Mutations in a minibinder against a bacterial TfoX N-terminal domain-containing protein

The binder covers a surface of strands and loops on its target, a bacterial TfoX N-terminal domain-containing protein. Aromatic and aliphatic side chains share this surface with charged residues and exposed backbone. Every structure and outcome described here reflects a computed view of the interface rather than a laboratory measurement.

Target sequence: MALPGTTPEGPTMRRNDTFAQFVAEHMAFVDGLRLRAMFGGHGIDQDTRMFAIVTDGRLYLKADAATRSAFEARGLAPFTYVARGKTVALQYFEAPPEVFEDPEAMRSWVELACAAACRAGQTRP

Starting binder, with 63 residues and three helices: MNRSEFLDAFLFAQKVLGRAIAGRRRLSPAIKAESIRFGEDLPKAHPDVKDDADHFLRLVRAQ

Structure prediction before any mutation:
């Protein structure tokens, strides 16, 4: 009886892909988690709703009016860039660094991000 | 993709472009192609952002 073939060869991974997979592993408690490549970085979705961005070795979590103050109270930086001399601010903030060493912190901050993403996806007629 | 997701993706694409410009680096061909497709598709779904998308496309194509 012949054994099945060996496992497929592993993909070649960029440095950012490795960090993104590390982040996704720390978010394994999220039902429907999906890591999706985009623009040289990654989006992280719950089901079809993006709640996080991984780029340049950093994790950014979605915020909204209900949760923005929690990020600001911690001095966490918004996801911004400068275009034509103007700073553009996004609805994403850096995750606090302890999320990678404290699973309870990861769960709490991801819950804020997923709730913000859920509210953003709700539409009233 | 709903409107919020399109806008989040657009803002991320704008940050990637802005960092390349600020760092005096060219976009990789793959990122450039993805950005062009996105900028062309975005106003088809959300015509209210057409001016912003057209400006983005001009910068991407020049990079």
């Amino acid at each position: 009886m012949a054994l099945p073939g060996t496992t497929p060869e592993g993909p070649t991974m960029r440095r950012n892909d490795t960090f993104a997979q590390f982040v996704a592993e720390h978010m394994a408690f999220v039902d429907g988690l999906r890591l999706r490549a985009m623009f040289g970085g990654h989006g992280i979705d719950q089901d079809t709703r993006m709640f996080a961005i991984v780029t340049d070795g950093r994790l950014y979590l979605k915020a909204d009016a209900a949760t923005r103050s929690a990020f600001e109270a911690r001095g966490l930086a918004p996801f911004t860039y400068v275009a034509r001399g103007k700073t553009v601010a996004l609805q994403y903030f850096e995750a606090p660094p302890e999320v990678f060493e404290d699973p309870e912190a990861m769960r709490s901050w991801v819950e804020l991000a997923c709730a913000a993403a859920c509210r953003a996806g709700q539409t009233r007629p | 993709m709903n409107r919020s997701e399109f806008l989040d993706a657009f803002l991320f694409a704008q940050k990637v472009l802005g960092r390349a410009i600020a760092g005096r680096r060219r976009l990789s061909p793959a990122i450039k192609a993805e950005s062009i497709r996105f900028g062309e598709d975005l106003p088809k779904a959300h015509p209210d952002v057409k001016d912003d998308a057209d400006h983005f496309l001009r910068l991407v194509r020049a990079q």

Each candidate is made from and compared with the parent, meaning the best design so far. All mutations are in the binder.

A9W replaces a helix 1 alanine that only grazes target M38, F39 and M50. It is predicted to impair binding severely, and the binder no longer has a reliable position on the target. The bulky indole probably cannot fit where the helix lies so close to the surface.

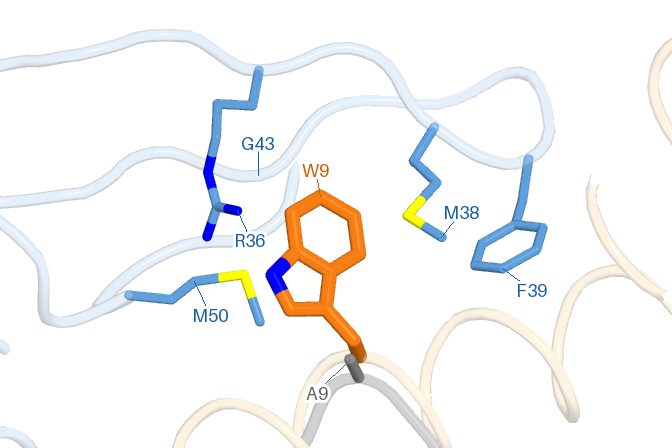
A9W near target M38, F39 and M50, with the old side chain gray, the new one orange and target residues blue. Each close-up shows one of several predicted models, with close polar atoms joined by dashes; the discussion ignores those that don't recur across predictions.

E34S shortens a helix 2 glutamate that rests against target M38 and F39 and hydrogen-bonds to the F39 backbone. The modelled interface deteriorates sharply, leaving the binder's placement uncertain. Serine is polar but is likely too short to reach that backbone.

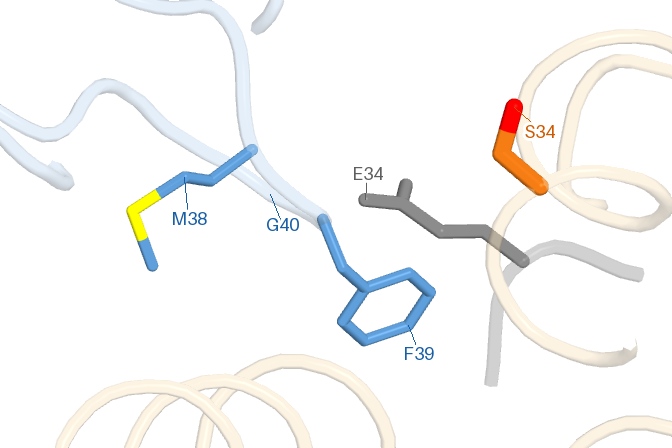
E34S beside target M38, F39 and G40.

F12L/K15R/E34V changes the same glutamate and two helix 1 residues. Binder F12 sits among target M38, F39, G41, I53, T55 and F79, while binder K15 lies along target F79, T80 and Y81 and hydrogen-bonds to the T80 backbone. The combination is predicted to impair binding greatly, and no dependable complex emerges. Valine cannot make the glutamate's hydrogen bond, which may contribute, but the three effects cannot be separated.

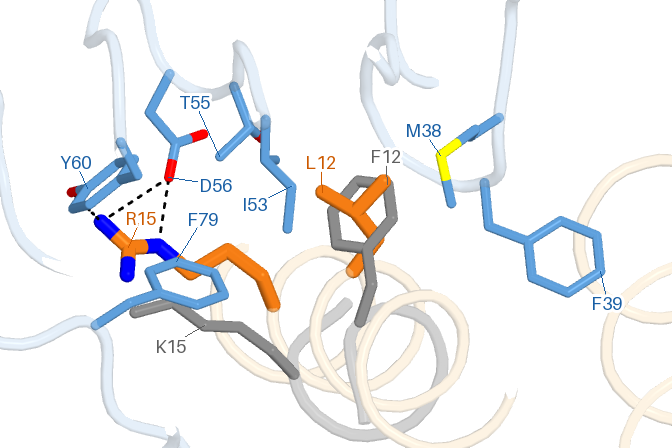
F12L and K15R with target M38, F39, I53, T55 and F79.

E5D trims a helix 1 glutamate that just brushes target T48, R49 and M50. The modelled interface improves greatly, and this candidate becomes the parent. D5 settles against target R49 and M50 and hydrogen-bonds to the M50 backbone. Nearby, binder S4 gains a hydrogen bond to target K62, while binder D8 loses contact with target M50. Since the charge is unchanged, the benefit probably comes from a shorter side chain placing its carboxylate more suitably.

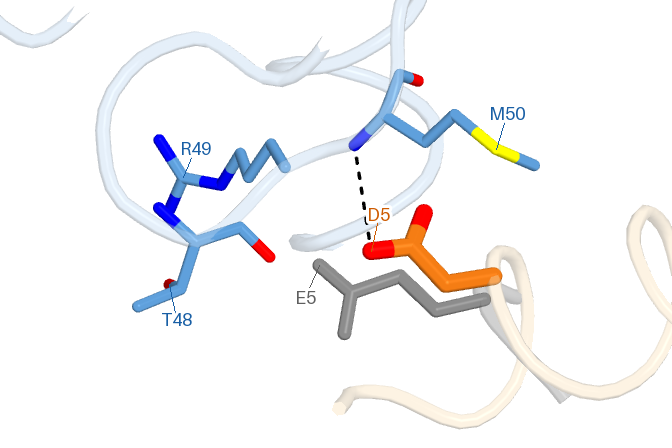
E5D beside target T48, R49 and M50.

R3L/F12W/Q14M lies entirely in helix 1. Binder R3 has no lasting target contact, F12 occupies the hydrophobic patch around target M38 and I53, and binder Q14 touches and hydrogen-bonds to target Y81. Together the mutations are predicted to impair binding severely, with no well-defined docking. Crowding by tryptophan and loss of the glutamine's hydrogen bond are both plausible causes.

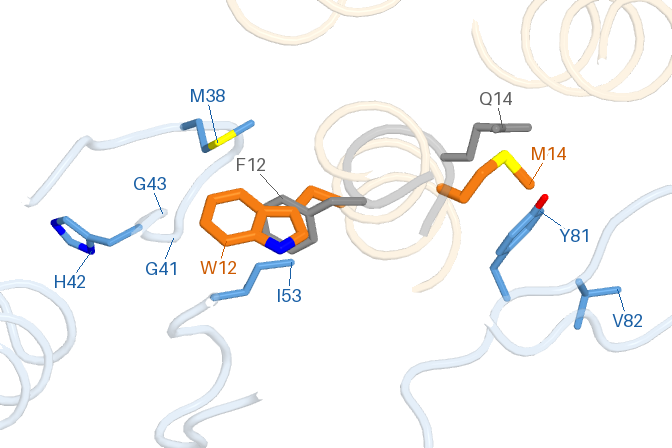
F12W and Q14M with target M38, G41, I53 and Y81.

F12L/R19K/Q63N alters the phenylalanine in that patch, a helix 1 arginine salt-bridged to target D56, and the terminal glutamine, which has no consistent partner. The set is predicted to improve binding, and all three mutations are carried forward. L12 retains the phenylalanine's contacts except target F79, K19 keeps the salt bridge and also lies against target D56, and N63 remains free. Binder D5 loses its packing against target M50. No single mutation can be credited, but leucine evidently fits here, making it an unlikely sole cause of the F12L/K15R/E34V result.

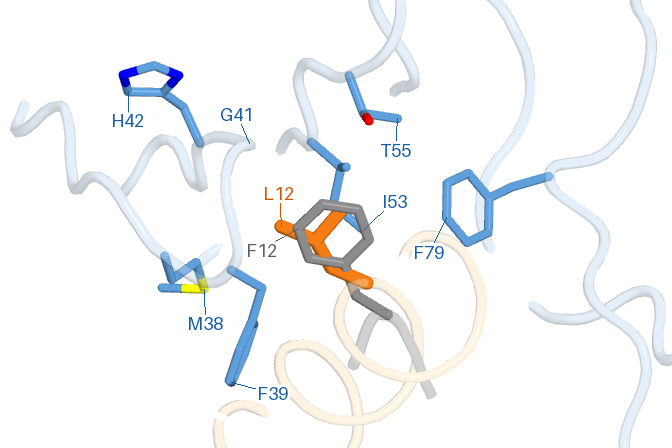
F12L among target M38, F39, G41, I53, T55 and F79.

Q14M, now on its own, replaces the glutamine hydrogen-bonded to target Y81. The modelled interface deteriorates. Methionine still touches the tyrosine but loses the hydrogen bond, and binder K15 no longer lies against that ring. The polar amide appears to supply something that nonpolar contact does not.

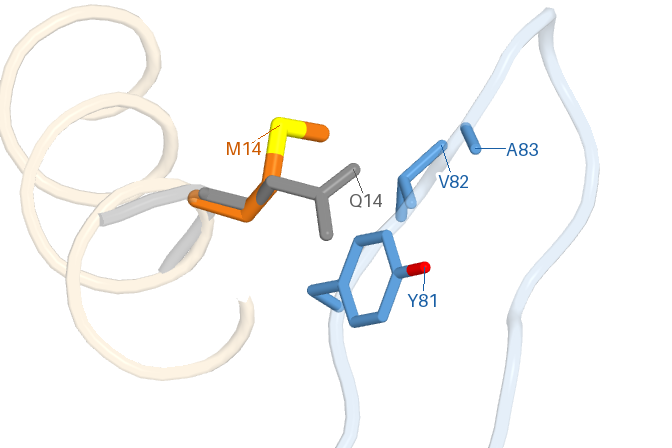
Q14M next to target Y81, V82 and A83.

D8Q neutralizes a helix 1 aspartate that forms a salt bridge with target K62 and both touches and hydrogen-bonds to target Y92. This is predicted to impair binding strongly, and the binder cannot be placed with confidence. Glutamine is longer and uncharged, so it probably cannot serve the lysine and tyrosine as a compact carboxylate does.

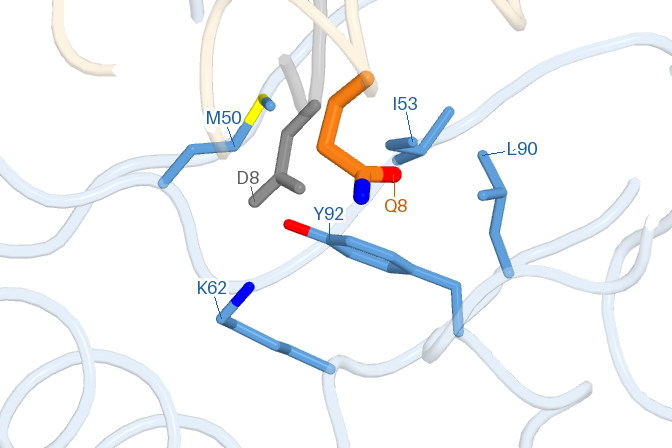
D8Q with target M50, K62, L90 and Y92.

D5P/L12M/S35N changes the aspartate bonded to the target M50 backbone, the leucine in the hydrophobic patch, and a helix 2 serine at the fringe of target F39. The modelled interface deteriorates greatly, and no trustworthy arrangement remains. Proline removes the carboxylate and may distort helix 1, although either accompanying mutation could also be responsible.

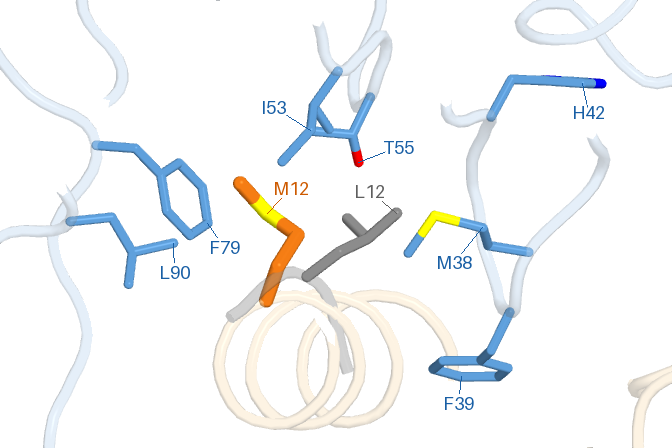
L12M among target M38, F39, I53, T55 and F79.

E34Y puts an aromatic ring in place of the glutamate that meets target M38 and the F39 backbone. The mutation is predicted to impair binding severely, again without a settled complex. With small serine and large tyrosine both faring badly, the site seems to need glutamate's particular reach and hydrogen-bonding geometry.

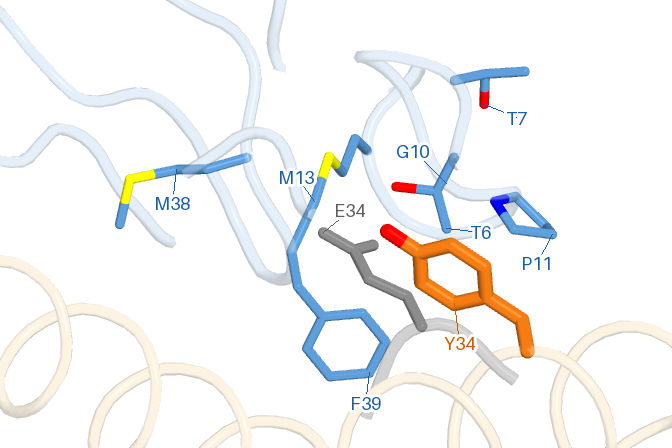
E34Y with target P11, M13, M38 and F39.

On helix 3, D52E lengthens an aspartate that forms a salt bridge with target R84. Predicted binding is essentially unchanged, and the parent is kept. E52 makes only glancing contact with the arginine, suggesting that this salt bridge contributes little.

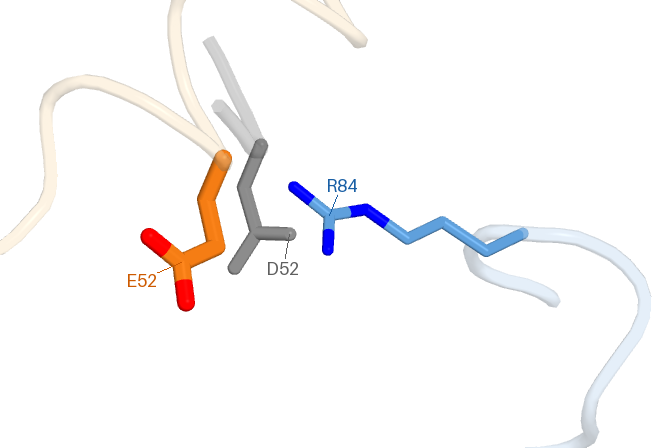
D52E beside target R84.

L11V replaces a helix 1 leucine nestled against target F79, Y81 and Y92. The modelled interface deteriorates sharply. V11 still meets target F79 and Y81 and exchanges Y92 for L90, a shift that does not explain so large an effect. Valine branches next to the backbone, which may strain the helix or fit awkwardly against the target.

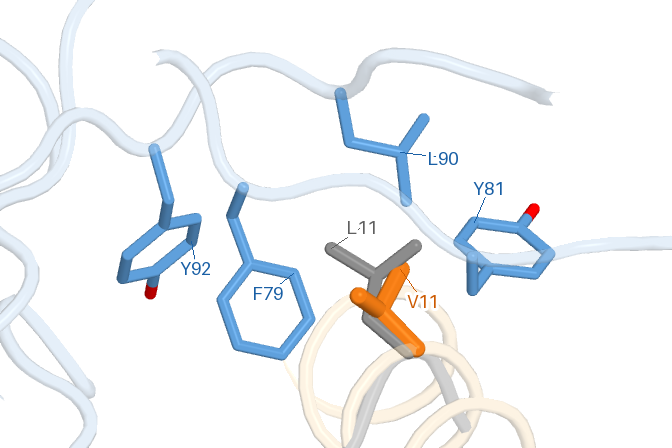
L11V among target F79, Y81, L90 and Y92.

F38T removes a helix 2 aromatic ring that leans on target F39. It is predicted to impair binding greatly, leaving the binder's orientation unresolved. Small, polar threonine probably cannot cover the target's ring, and it may also weaken the binder's own helical packing.

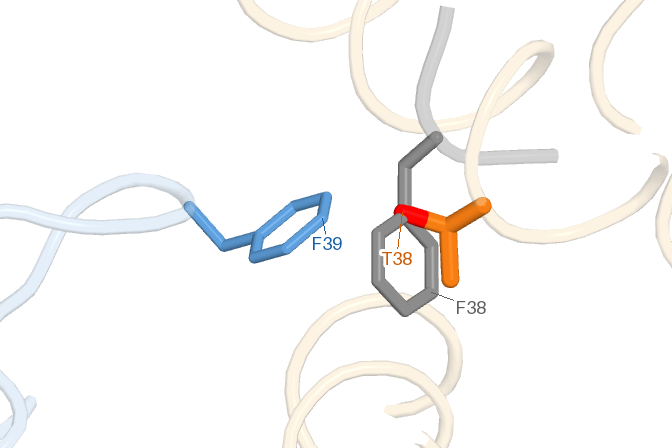
F38T beside target F39.

L11A cuts the leucine that touches target F79, Y81 and Y92 back to a methyl group. The modelled interface improves, making this candidate the new parent. A11 contacts target Y81 and L90. Binder D5 now presses against target R49 and M50, and binder K15 reaches target T55, although binder Q14 loses its hydrogen bond to target Y81. Alanine is small and, unlike valine, unbranched and favorable in helices, so it may let helix 1 seat more closely.

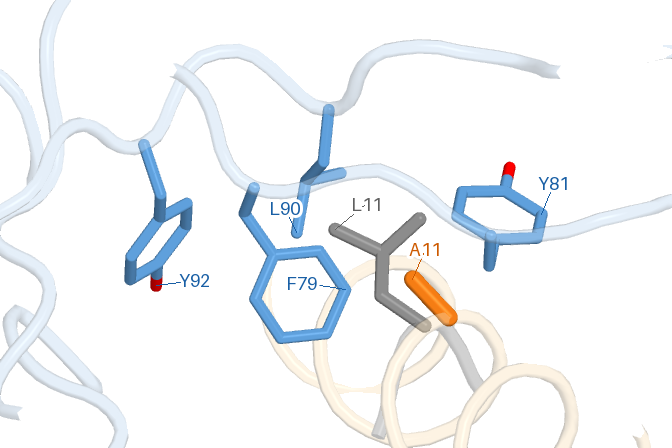
L11A among target F79, Y81, L90 and Y92.

H55Q exchanges a helix 3 histidine that lies against target R84. The modelled interface is about as good as before, so the mutation is not retained. Q55 scarcely reaches the arginine, implying that the histidine contact is dispensable.

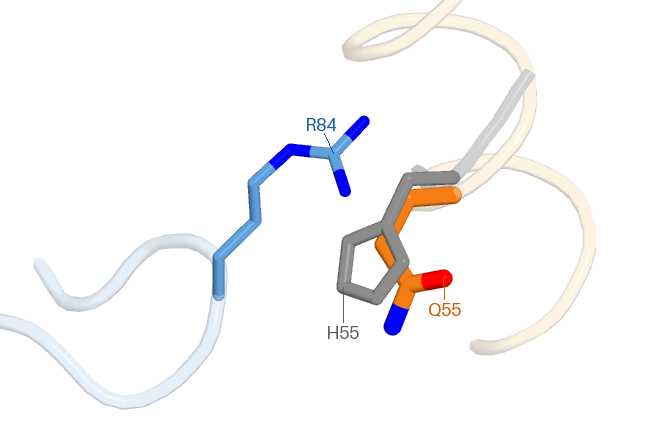
H55Q beside target R84.

S4A/I31L/E34D alters the helix 1 serine hydrogen-bonded to target K62, a helix 2 isoleucine covering target F39 and G40, and the glutamate bonded to the target F39 backbone. The combination is predicted to impair binding. Both hydrogen bonds disappear: A4 only skims target A120, and D34 hardly reaches target F39. L31 keeps target F39 but loses G40. Elsewhere, binder A9 and L12 gain contacts while binder D5, K15 and V16 lose some. Aspartate's shorter reach fits the earlier results at position 34, but its share of this outcome is not isolated.

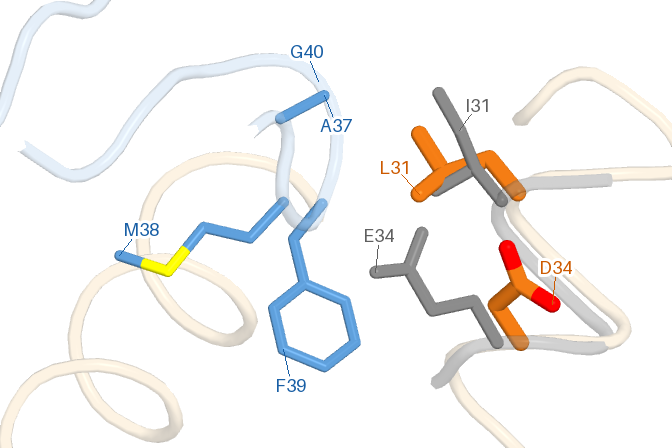
E34D and I31L with target A37, M38, F39 and G40.

I31N makes the isoleucine over target F39 and G40 polar. Predicted binding stays about level, and the parent stands. N31 still touches target F39 and hydrogen-bonds to the G40 backbone, while the backbone of binder D51 loses a hydrogen bond to target R84. The new bond may offset these losses in packing and hydrogen bonding.

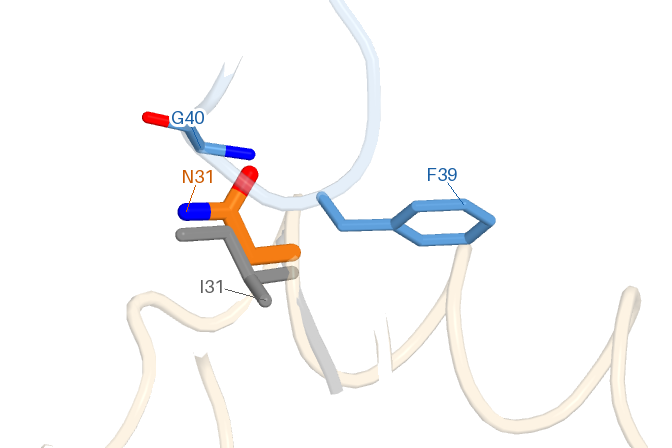
I31N beside target F39 and G40.

D52Q removes the charge from the helix 3 aspartate paired with target R84. The modelled interface neither improves nor deteriorates appreciably, and the parent is unchanged. Q52 makes no persistent target contact, which supports the inference from D52E that this salt bridge is peripheral.

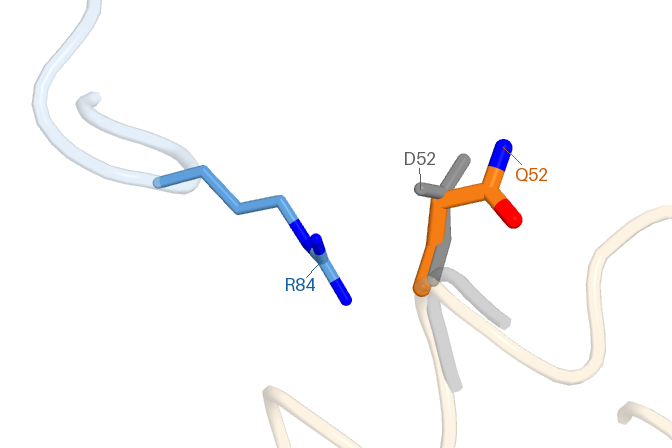
D52Q beside target R84.

The best design overall is the L11A candidate, which carries E5D/L11A/F12L/R19K/Q63N relative to the start. These mutations together are predicted to improve binding greatly, and the interface is modelled with confidence.

Final binder sequence: MNRSDFLDAFALAQKVLGKAIAGRRRLSPAIKAESIRFGEDLPKAHPDVKDDADHFLRLVRAN

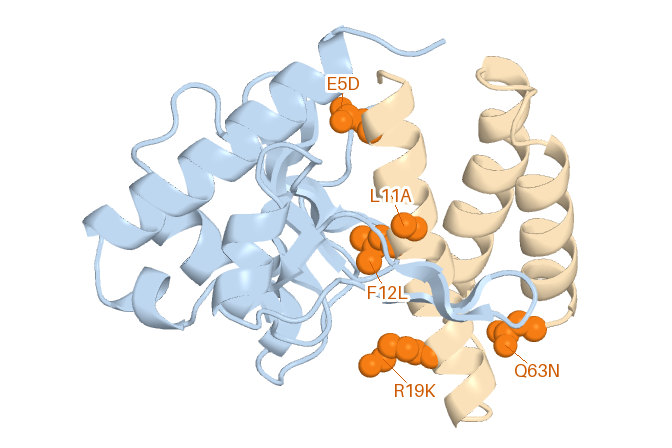
The whole final complex, with the target pale blue, the binder pale orange and side chains that differ from the start as orange spheres.

The predictions favor a binder whose first helix combines well-placed polar groups with modestly sized nonpolar ones. Aspartate suits binder position 5, against the target M50 backbone, and position 8, at target K62 and Y92. Alanine is preferred at binder position 11, and leucine at 12 is enough for the patch around target M38 and I53. Glutamine is favored over methionine at binder position 14, though its hydrogen bond is absent from the best design. Binder K15 and K19 meet the target T80 backbone and D56, respectively, but neither position is varied alone. On helix 2, the predictions favor glutamate at 34 and phenylalanine at 38, which together engage target F39 through a backbone hydrogen bond and close packing.

Binder position 31 tolerates asparagine, and positions 52 and 55 can each give up their contact with target R84 at little predicted cost. The predictions argue against great bulk at binder position 9, valine's branching at 11, loss of the charge at 8, a small polar residue at 38, and replacement of the glutamate at 34.